Biochemist: The target is a helix-turn-helix protein from Microbacteriaceae, possibly a single domain of it.

Its sequence: MSLSARNWAWDIHWRWRLPSDPPAKPNEDPKMMPLHPGEKLTLLCIAEHENPVEGCAYPSYQRISDQTGLNVRTVQRHVKTLAAVKAFRIERQRRAGGQWYSHLYYFDNIPDEYREKDKAWMGQQEGFAA

The starting minibinder: ERSREETWRERADAFREAGGMAGELAALLVEYGRRYEEARSPEARRRLTERYRAAWEEILRRYRR

Predicted starting complex, target first:
Amino acid sequence: MSLSARNWAWDIHWRWRLPSDPPAKPNEDPKMMPLHPGEKLTLLCIAEHENPVEGCAYPSYQRISDQTGLNVRTVQRHVKTLAAVKAFRIERQRRAGGQWYSHLYYFDNIPDEYREKDKAWMGQQEGFAA
Amino acid sequence: ERSREETWRERADAFREAGGMAGELAALLVEYGRRYEEARSPEARRRLTERYRAAWEEILRRYRR
């Protein structure tokens, strides 16, 4: 488990709006919106699975579902959203024997200045207002 | 201000009433997000995160029997 992914994920409360999201109301930020609690749950669960030796996390959708209480379809939707806002990058990998394994999750976009958490959270970085 | 606090409480209560582990965790995270935004220092935010992480683990323990 990587401490920086876990610590970063706990500090993230806002994300970029996507075209599929409801339009911002006049009194709301036009570019950012709060993470849905299910999105936050999913992000936290995946970040807890990061393996520091392999540099990625690889929980199955079913494992995320079991650990959050969200149904699998909801998990899949949240994973798609989180990848679209670049919380993590997803790769699919075939193992020996030709079977597909769960997704690999890479946290490539944790800001270098994350160790100064308040600055990164309040920063003007694309994708997240962390 | 009172209306905003009541709104947060109503959202948290609605998730909690939906039930199950996901409902309890969602309610917790709604409350956490509000308090995180209100905190004025990195130290206050760190203390909030520690408290809510511990509350998260307690919820998980109750459901993992």

What is the site like?

Structural biologist: It includes the target's hydrophobic W10, P37, L41 and L44, charged R6, D11 and E48, and the stretch from D66 to L70. All structures and binding effects here are computed, not measured.

Biochemist: The starting binder is our incumbent, the design to beat. What if we change its M to K at position 21 and L to Q at position 60?

Structural biologist: Predicted affinity rises, and this variant becomes the incumbent. In the binder's second helix, M21 rests on target T68, whereas K21 also hydrogen-bonds to the backbone of target D66 and Q67. In the third helix, L60 only grazes target Q67, while Q60 hydrogen-bonds to its backbone. Both mutations plausibly help by offering donors to exposed carbonyls.

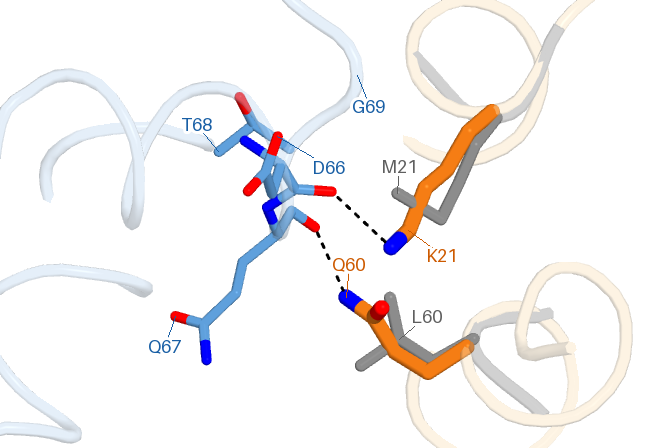
M to K at position 21 and L to Q at position 60 near target D66 to G69, with old side chains gray, new ones orange and target residues blue. Only one of the repeated predictions is pictured each time, with dashes for its possible hydrogen bonds; the text counts only contacts that most of the models share.

Biochemist: What about L to N at position 25 and Y to R at position 36?

Structural biologist: Predicted affinity falls sharply, and the binder cannot be placed reliably. In the incumbent's second helix, L25 lies against target L41 and T68, and Y36 hydrogen-bonds to target D11. Asparagine may be too short and polar to replace that leucine, though the mutations are not separated.

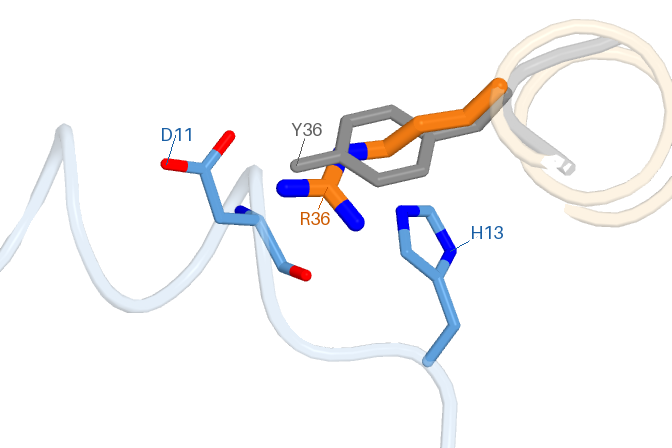
Y to R at position 36, overlaid on the earlier pose, near target D11 and H13.

Biochemist: And F to Q at position 15, Y to E at 36, E to Q at 37 and R to N at 53?

Structural biologist: The predicted effect is strongly negative, with no dependable arrangement. The incumbent's F15 covers target H36 and P37, its E37 hydrogen-bonds to target W14, and its R53 lies on target R6 and W10. Glutamate at 36 might also repel target D11.

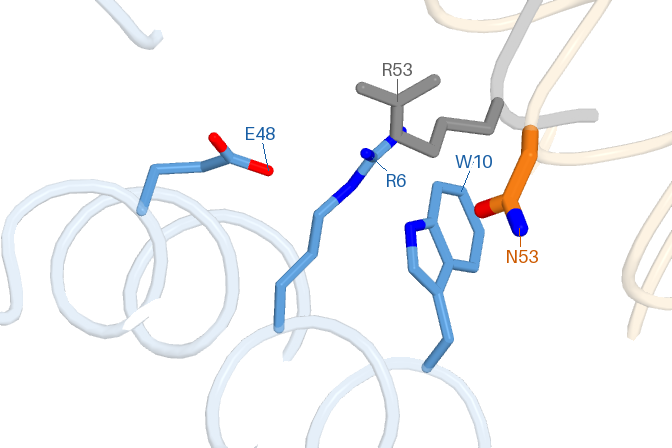
R to N at position 53 near target R6, W10 and E48.

Biochemist: Suppose we take R to Y at position 4, F to Y at 15, K to P at 21 and E to P at 37.

Structural biologist: Predicted affinity decreases greatly. In the first helix, Y4 adds contact with target P34, and Y15 hydrogen-bonds to target H36. But P21 loses the lysine's hydrogen bonds, and the proline at 37 no longer holds target W14. Prolines may also distort the second helix.

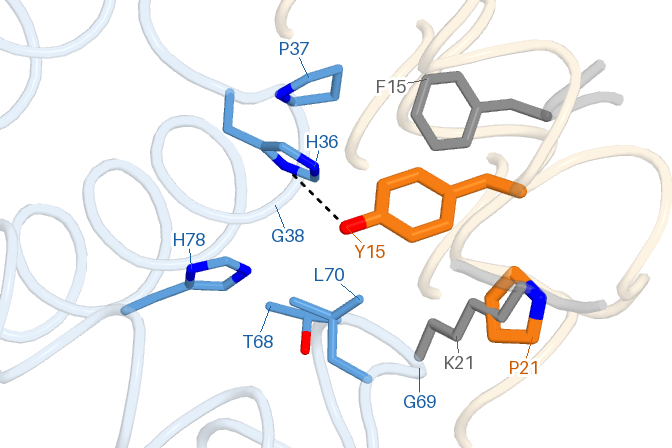
F to Y at position 15 and K to P at position 21 near target H36 to G38 and T68 to L70.

Biochemist: How do A to Y at position 22 and E to D at position 37 fare?

Structural biologist: They are predicted to destabilize the complex considerably. Binder A22 makes a backbone-to-backbone hydrogen bond with target T68. Y22 reaches target L41 but loses that bond, perhaps because its bulk holds the chains apart. The shorter D37 also lets go of target W14.

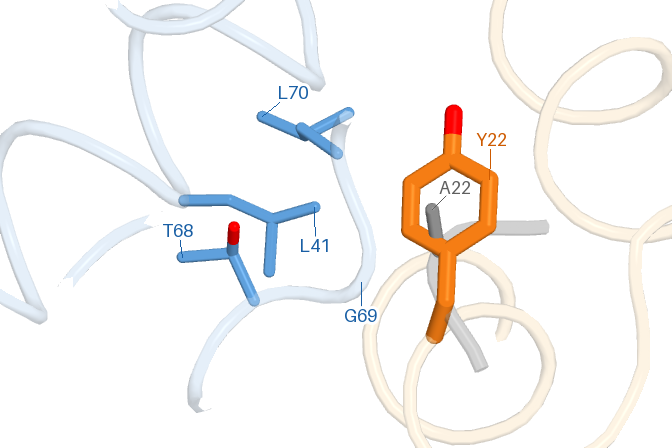
A to Y at position 22 near target L41 and T68 to L70.

Biochemist: What about R to Q at position 53 and W to A at position 56?

Structural biologist: Predicted affinity drops steeply, and the binder's placement is uncertain. Both positions sit in the third helix, where W56 spans target W10, L41 and L44. Alanine would probably leave that hydrophobic patch uncovered, while glutamine shortens the side chain lying on target W10.

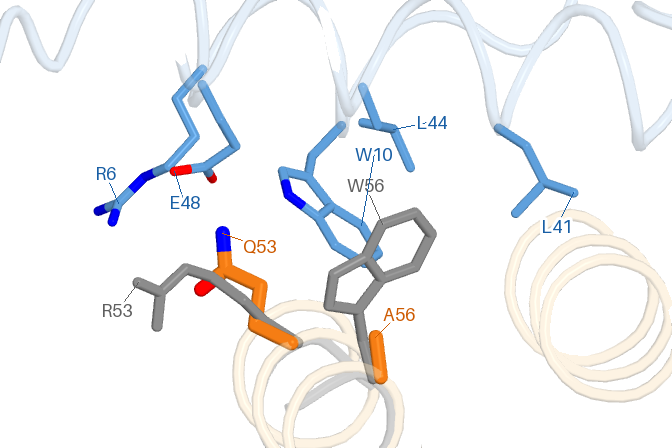
R to Q at position 53 and W to A at position 56, overlaid on the earlier pose, near target R6, W10, L41 and L44.

Biochemist: Consider A to V at position 26, E to L at 37, Y to W at 52 and R to D at 53.

Structural biologist: The predicted effect is very negative, with no trustworthy fit. Binder A26 just brushes target P37 and L41, as Y52 does target W10. Larger residues might crowd them, leucine cannot make the side-chain bond to target W14, and aspartate lacks arginine's reach.

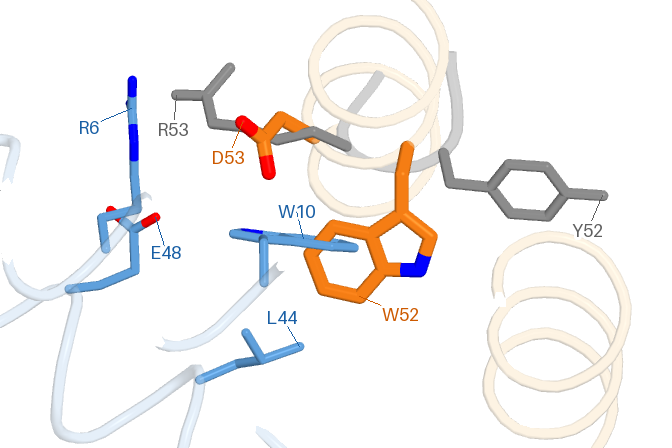
R to D at position 53 and Y to W at position 52, overlaid on the earlier pose, near target R6, W10 and E48.

Biochemist: And L to K at position 29, Y to V at 36, R to L at 53 and W to K at 56?

Structural biologist: Predicted affinity falls a long way, leaving the arrangement unresolved. Binder L29 nestles among target W10, K40, L41 and L44, largely sharing partners with binder W56. Lysines there would likely bury charge in a greasy patch, and V36 has no side-chain donor for target D11.

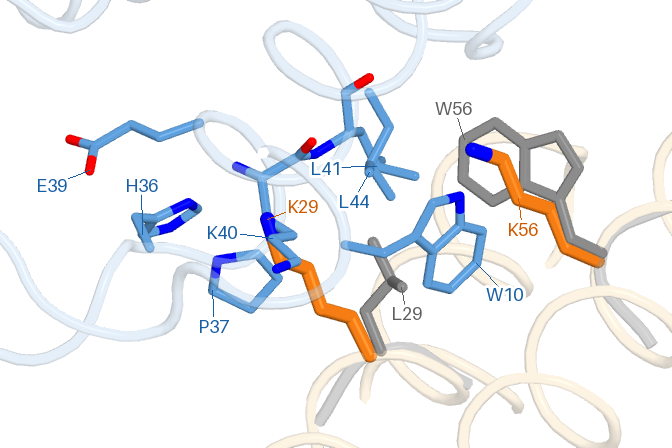
L to K at position 29 and W to K at position 56, overlaid on the earlier pose, near target W10, K40, L41 and L44.

Biochemist: What about R to N at position 4, W to F at 8, F to L at 15 and Y to R at 36?

Structural biologist: Predicted affinity increases greatly, making this the new incumbent. Binder R36 replaces tyrosine's hydrogen bond to target D11 with a salt bridge. N4 keeps target W14 and adds P34. F8 settles on target P37, where W8 has no stable contact, and L15 keeps that proline while leaving target H36. Binder T7, R11 and A12 also join in, though a few second-helix contacts go. A closer-fitting first helix and the charge pair may both contribute.

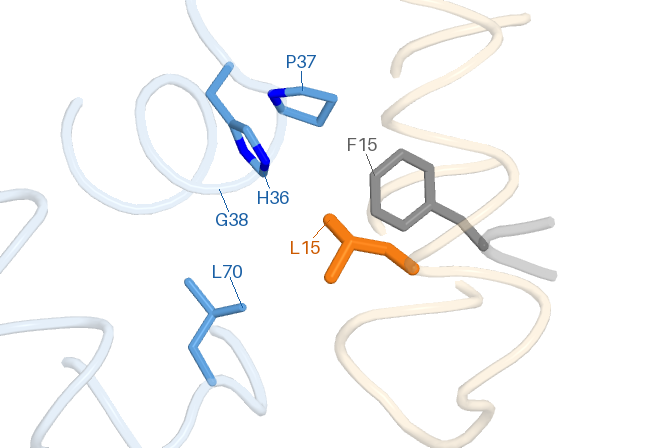
F to L at position 15 near target H36, P37, G38 and L70.

Biochemist: From there, what about E to Q at position 1, L to N at 25, T to A at 49 and R to V at 53?

Structural biologist: These are predicted to destabilize the complex severely, and no reliable placement emerges. Binder E1 has no lasting contact, but T49 and R53 lie on target W10, and R53 now forms a salt bridge with target E48, which valine cannot. N25 appears in both unfavorable variants containing the same mutation, so it may explain the earlier loss alongside R36.

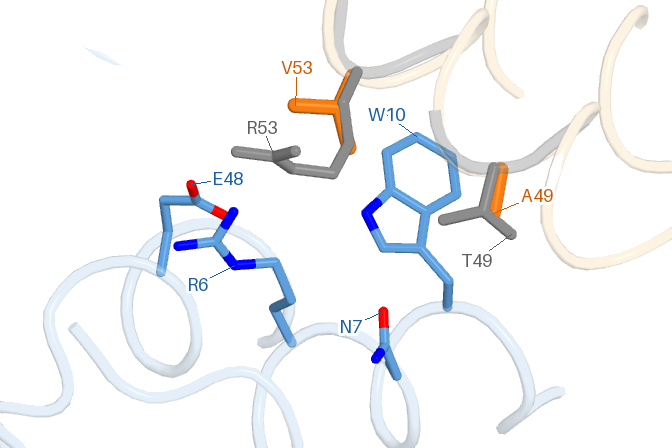
R to V at position 53 and T to A at position 49, overlaid on the earlier pose, near target R6, W10 and E48.

Biochemist: And L to A at position 25 with R to M at position 36?

Structural biologist: Predicted affinity decreases markedly. Binder A25 still touches target L41 but no longer T68, and A22 loses its backbone bond to that threonine. M36 gives up target D11 and H13. Length at 25 and charge at 36 may both matter.

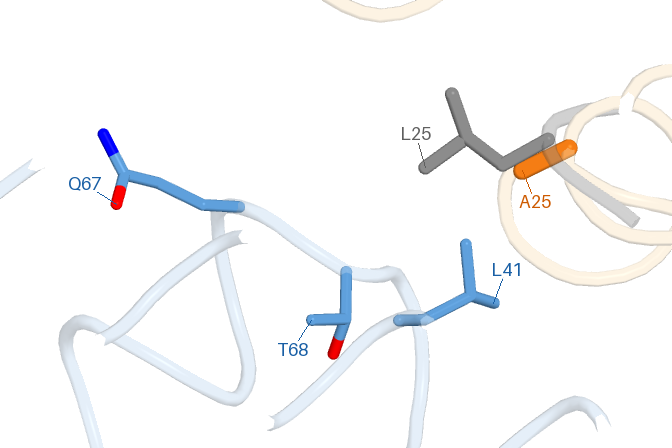
L to A at position 25 near target L41, Q67 and T68.

Biochemist: What about E to Q at position 1 and W to M at position 56?

Structural biologist: The predicted effect is heavily negative, and the binder's position is unclear. Methionine is hydrophobic, but probably cannot replace the broad ring against target L41 and L44. The mutation at position 1 remains a confounder.

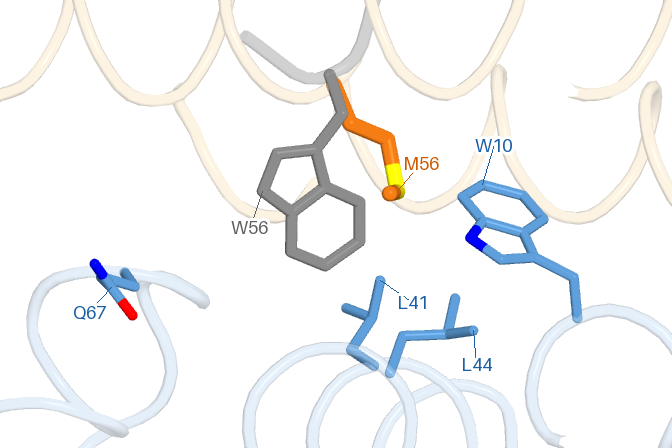
W to M at position 56, overlaid on the earlier pose, near target W10, L41 and L44.

Biochemist: How about A to L at position 22 and Y to F at position 52?

Structural biologist: Down goes predicted affinity, by a wide margin, with no dependable fit. Leucine may crowd target G69 and L70, where alanine sits. Binder Y52 rests on target W10, and its contacts do not explain why losing the hydroxyl would matter.

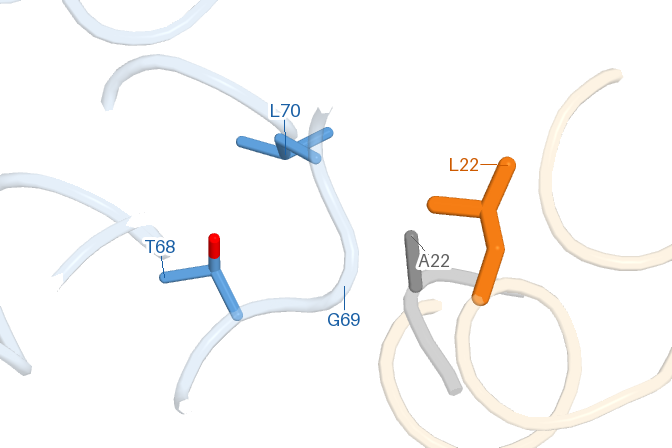
A to L at position 22, overlaid on the earlier pose, near target T68 to L70.

Biochemist: Take K to I at position 21, A to S at 22, W to F at 56 and Q to R at 60.

Structural biologist: Predicted affinity falls steeply, and the arrangement is uncertain. Isoleucine cannot replace lysine's bond to target D66, and phenylalanine offers target L41 and L44 less surface. Serine adds polarity beside target L70, while arginine may overshoot the backbone of target Q67.

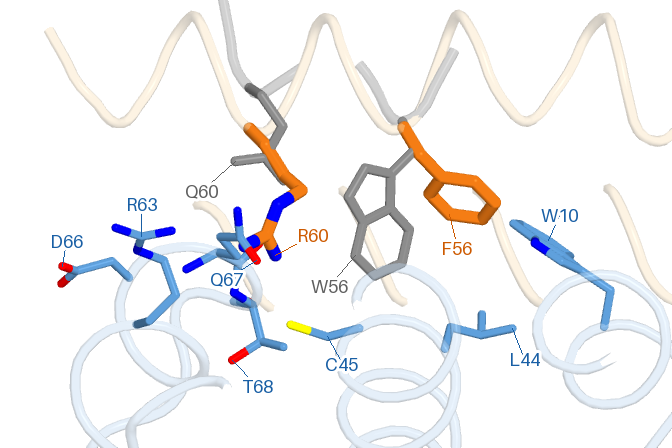
W to F at position 56 and Q to R at position 60, overlaid on the earlier pose, near target W10, L44 and Q67.

Biochemist: And R to K at position 11, L to Y at 15, K to R at 21 and Y to R at 32?

Structural biologist: The complex is predicted to be strongly destabilized, without a reliable placement. The incumbent's R11 and L15 both touch target P37, and its Y32 lies on target W10 while hydrogen-bonding to its backbone. Losing that ring could be costly, but no mutation is isolated.

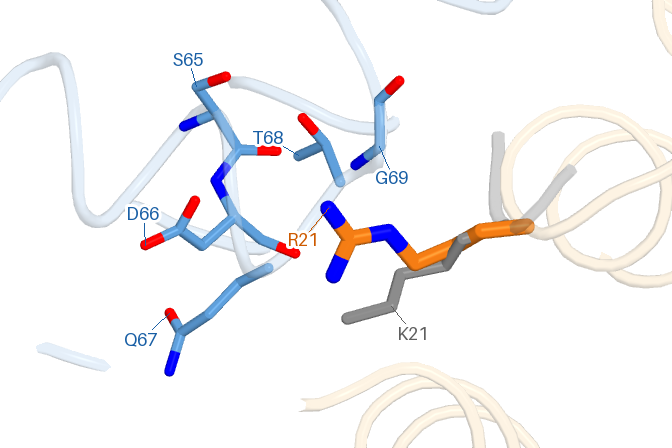
K to R at position 21, overlaid on the earlier pose, near target D66 to G69.

Biochemist: What about E to Q at position 1 with A to L at position 22?

Structural biologist: Predicted affinity decreases substantially. Binder L22 still touches target G69 and L70 but loses the backbone bond to T68, as tyrosine does, suggesting limited room. Binder Q1 meets target N27 and Y32 bonds to target D11, but R53 leaves target W10, and binder E57 approaches the like-charged target E48.

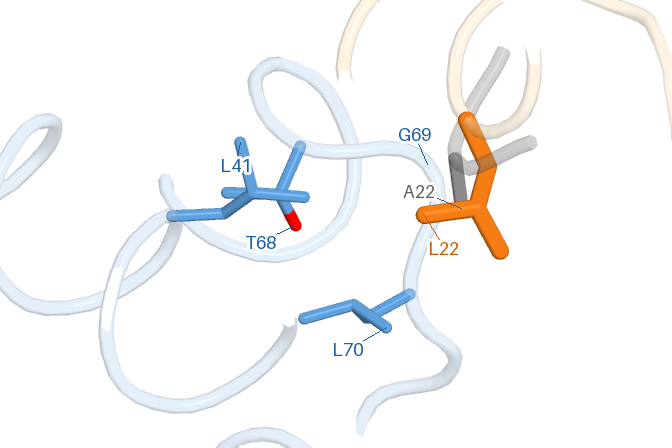
A to L at position 22 near target L41 and T68 to L70.

Biochemist: And K to Y at position 21, R to G at 36, Y to I at 52 and R to H at 53?

Structural biologist: The predicted effect is sharply negative, with the fit unresolved. These mutations replace the partners of target D66, D11 and E48, and remove a ring from beside target W10. Glycine may also loosen the second helix.

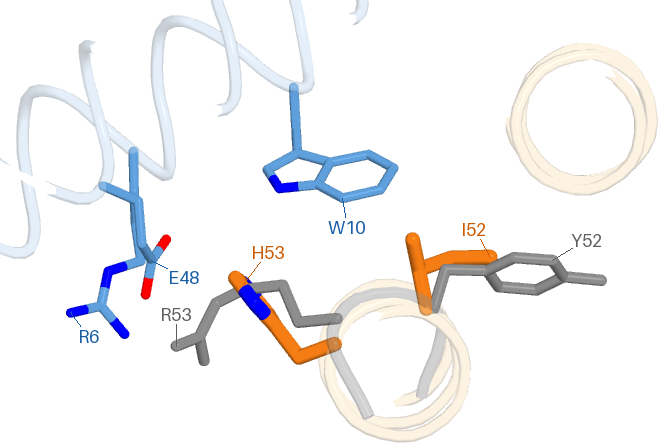
R to H at position 53 and Y to I at position 52, overlaid on the earlier pose, near target R6, W10 and E48.

Biochemist: What about F to Y at position 8, K to R at 21, R to Y at 46 and Q to L at 60?

Structural biologist: Predicted affinity falls greatly, and no convincing arrangement emerges. Replacing binder R46 should ease repulsion from target K117, but L60 cannot make glutamine's bond to target Q67. Y8 and R21 may also fit less well at target P37 and D66.

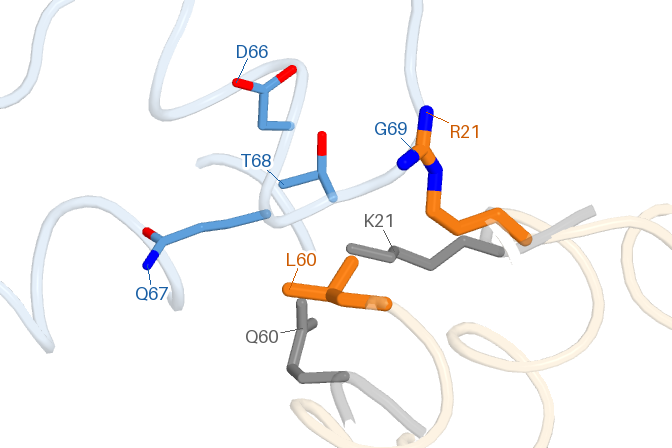
K to R at position 21 and Q to L at position 60 near target D66 to G69.

Biochemist: Which design comes out best overall?

Structural biologist: The incumbent, carrying N4, F8, L15, K21, R36 and Q60. Its modelled interface is confident, and its predicted affinity is far above the start's.

Its sequence: ERSNEETFRERADALREAGGKAGELAALLVEYGRRREEARSPEARRRLTERYRAAWEEIQRRYRR

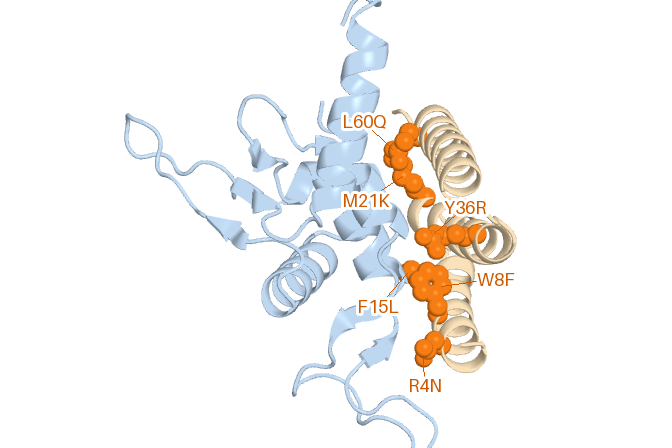
The final complex, with the target pale blue, the binder pale orange and side chains that differ from the start as orange spheres.

Biochemist: So what does this target want from a binder?

Structural biologist: Mutations always come in groups here, so single-position preferences are inferences. The predictions favor a hydrophobic center, with binder L25, L29 and W56 over target L41 and its neighbors, and Y32 and Y52 on target W10. They favor binder F8 and L15 against target P37, and a small alanine at 22 that lets the backbones meet. Around this, they favor donors at 21 and 60 for the backbone of target D66 and Q67, and arginines at 36 and 53 for target D11 and E48. They disfavor shrinking or charging the hydrophobic center, bulk at 22, prolines in the second helix, and removing those donors and salt bridges.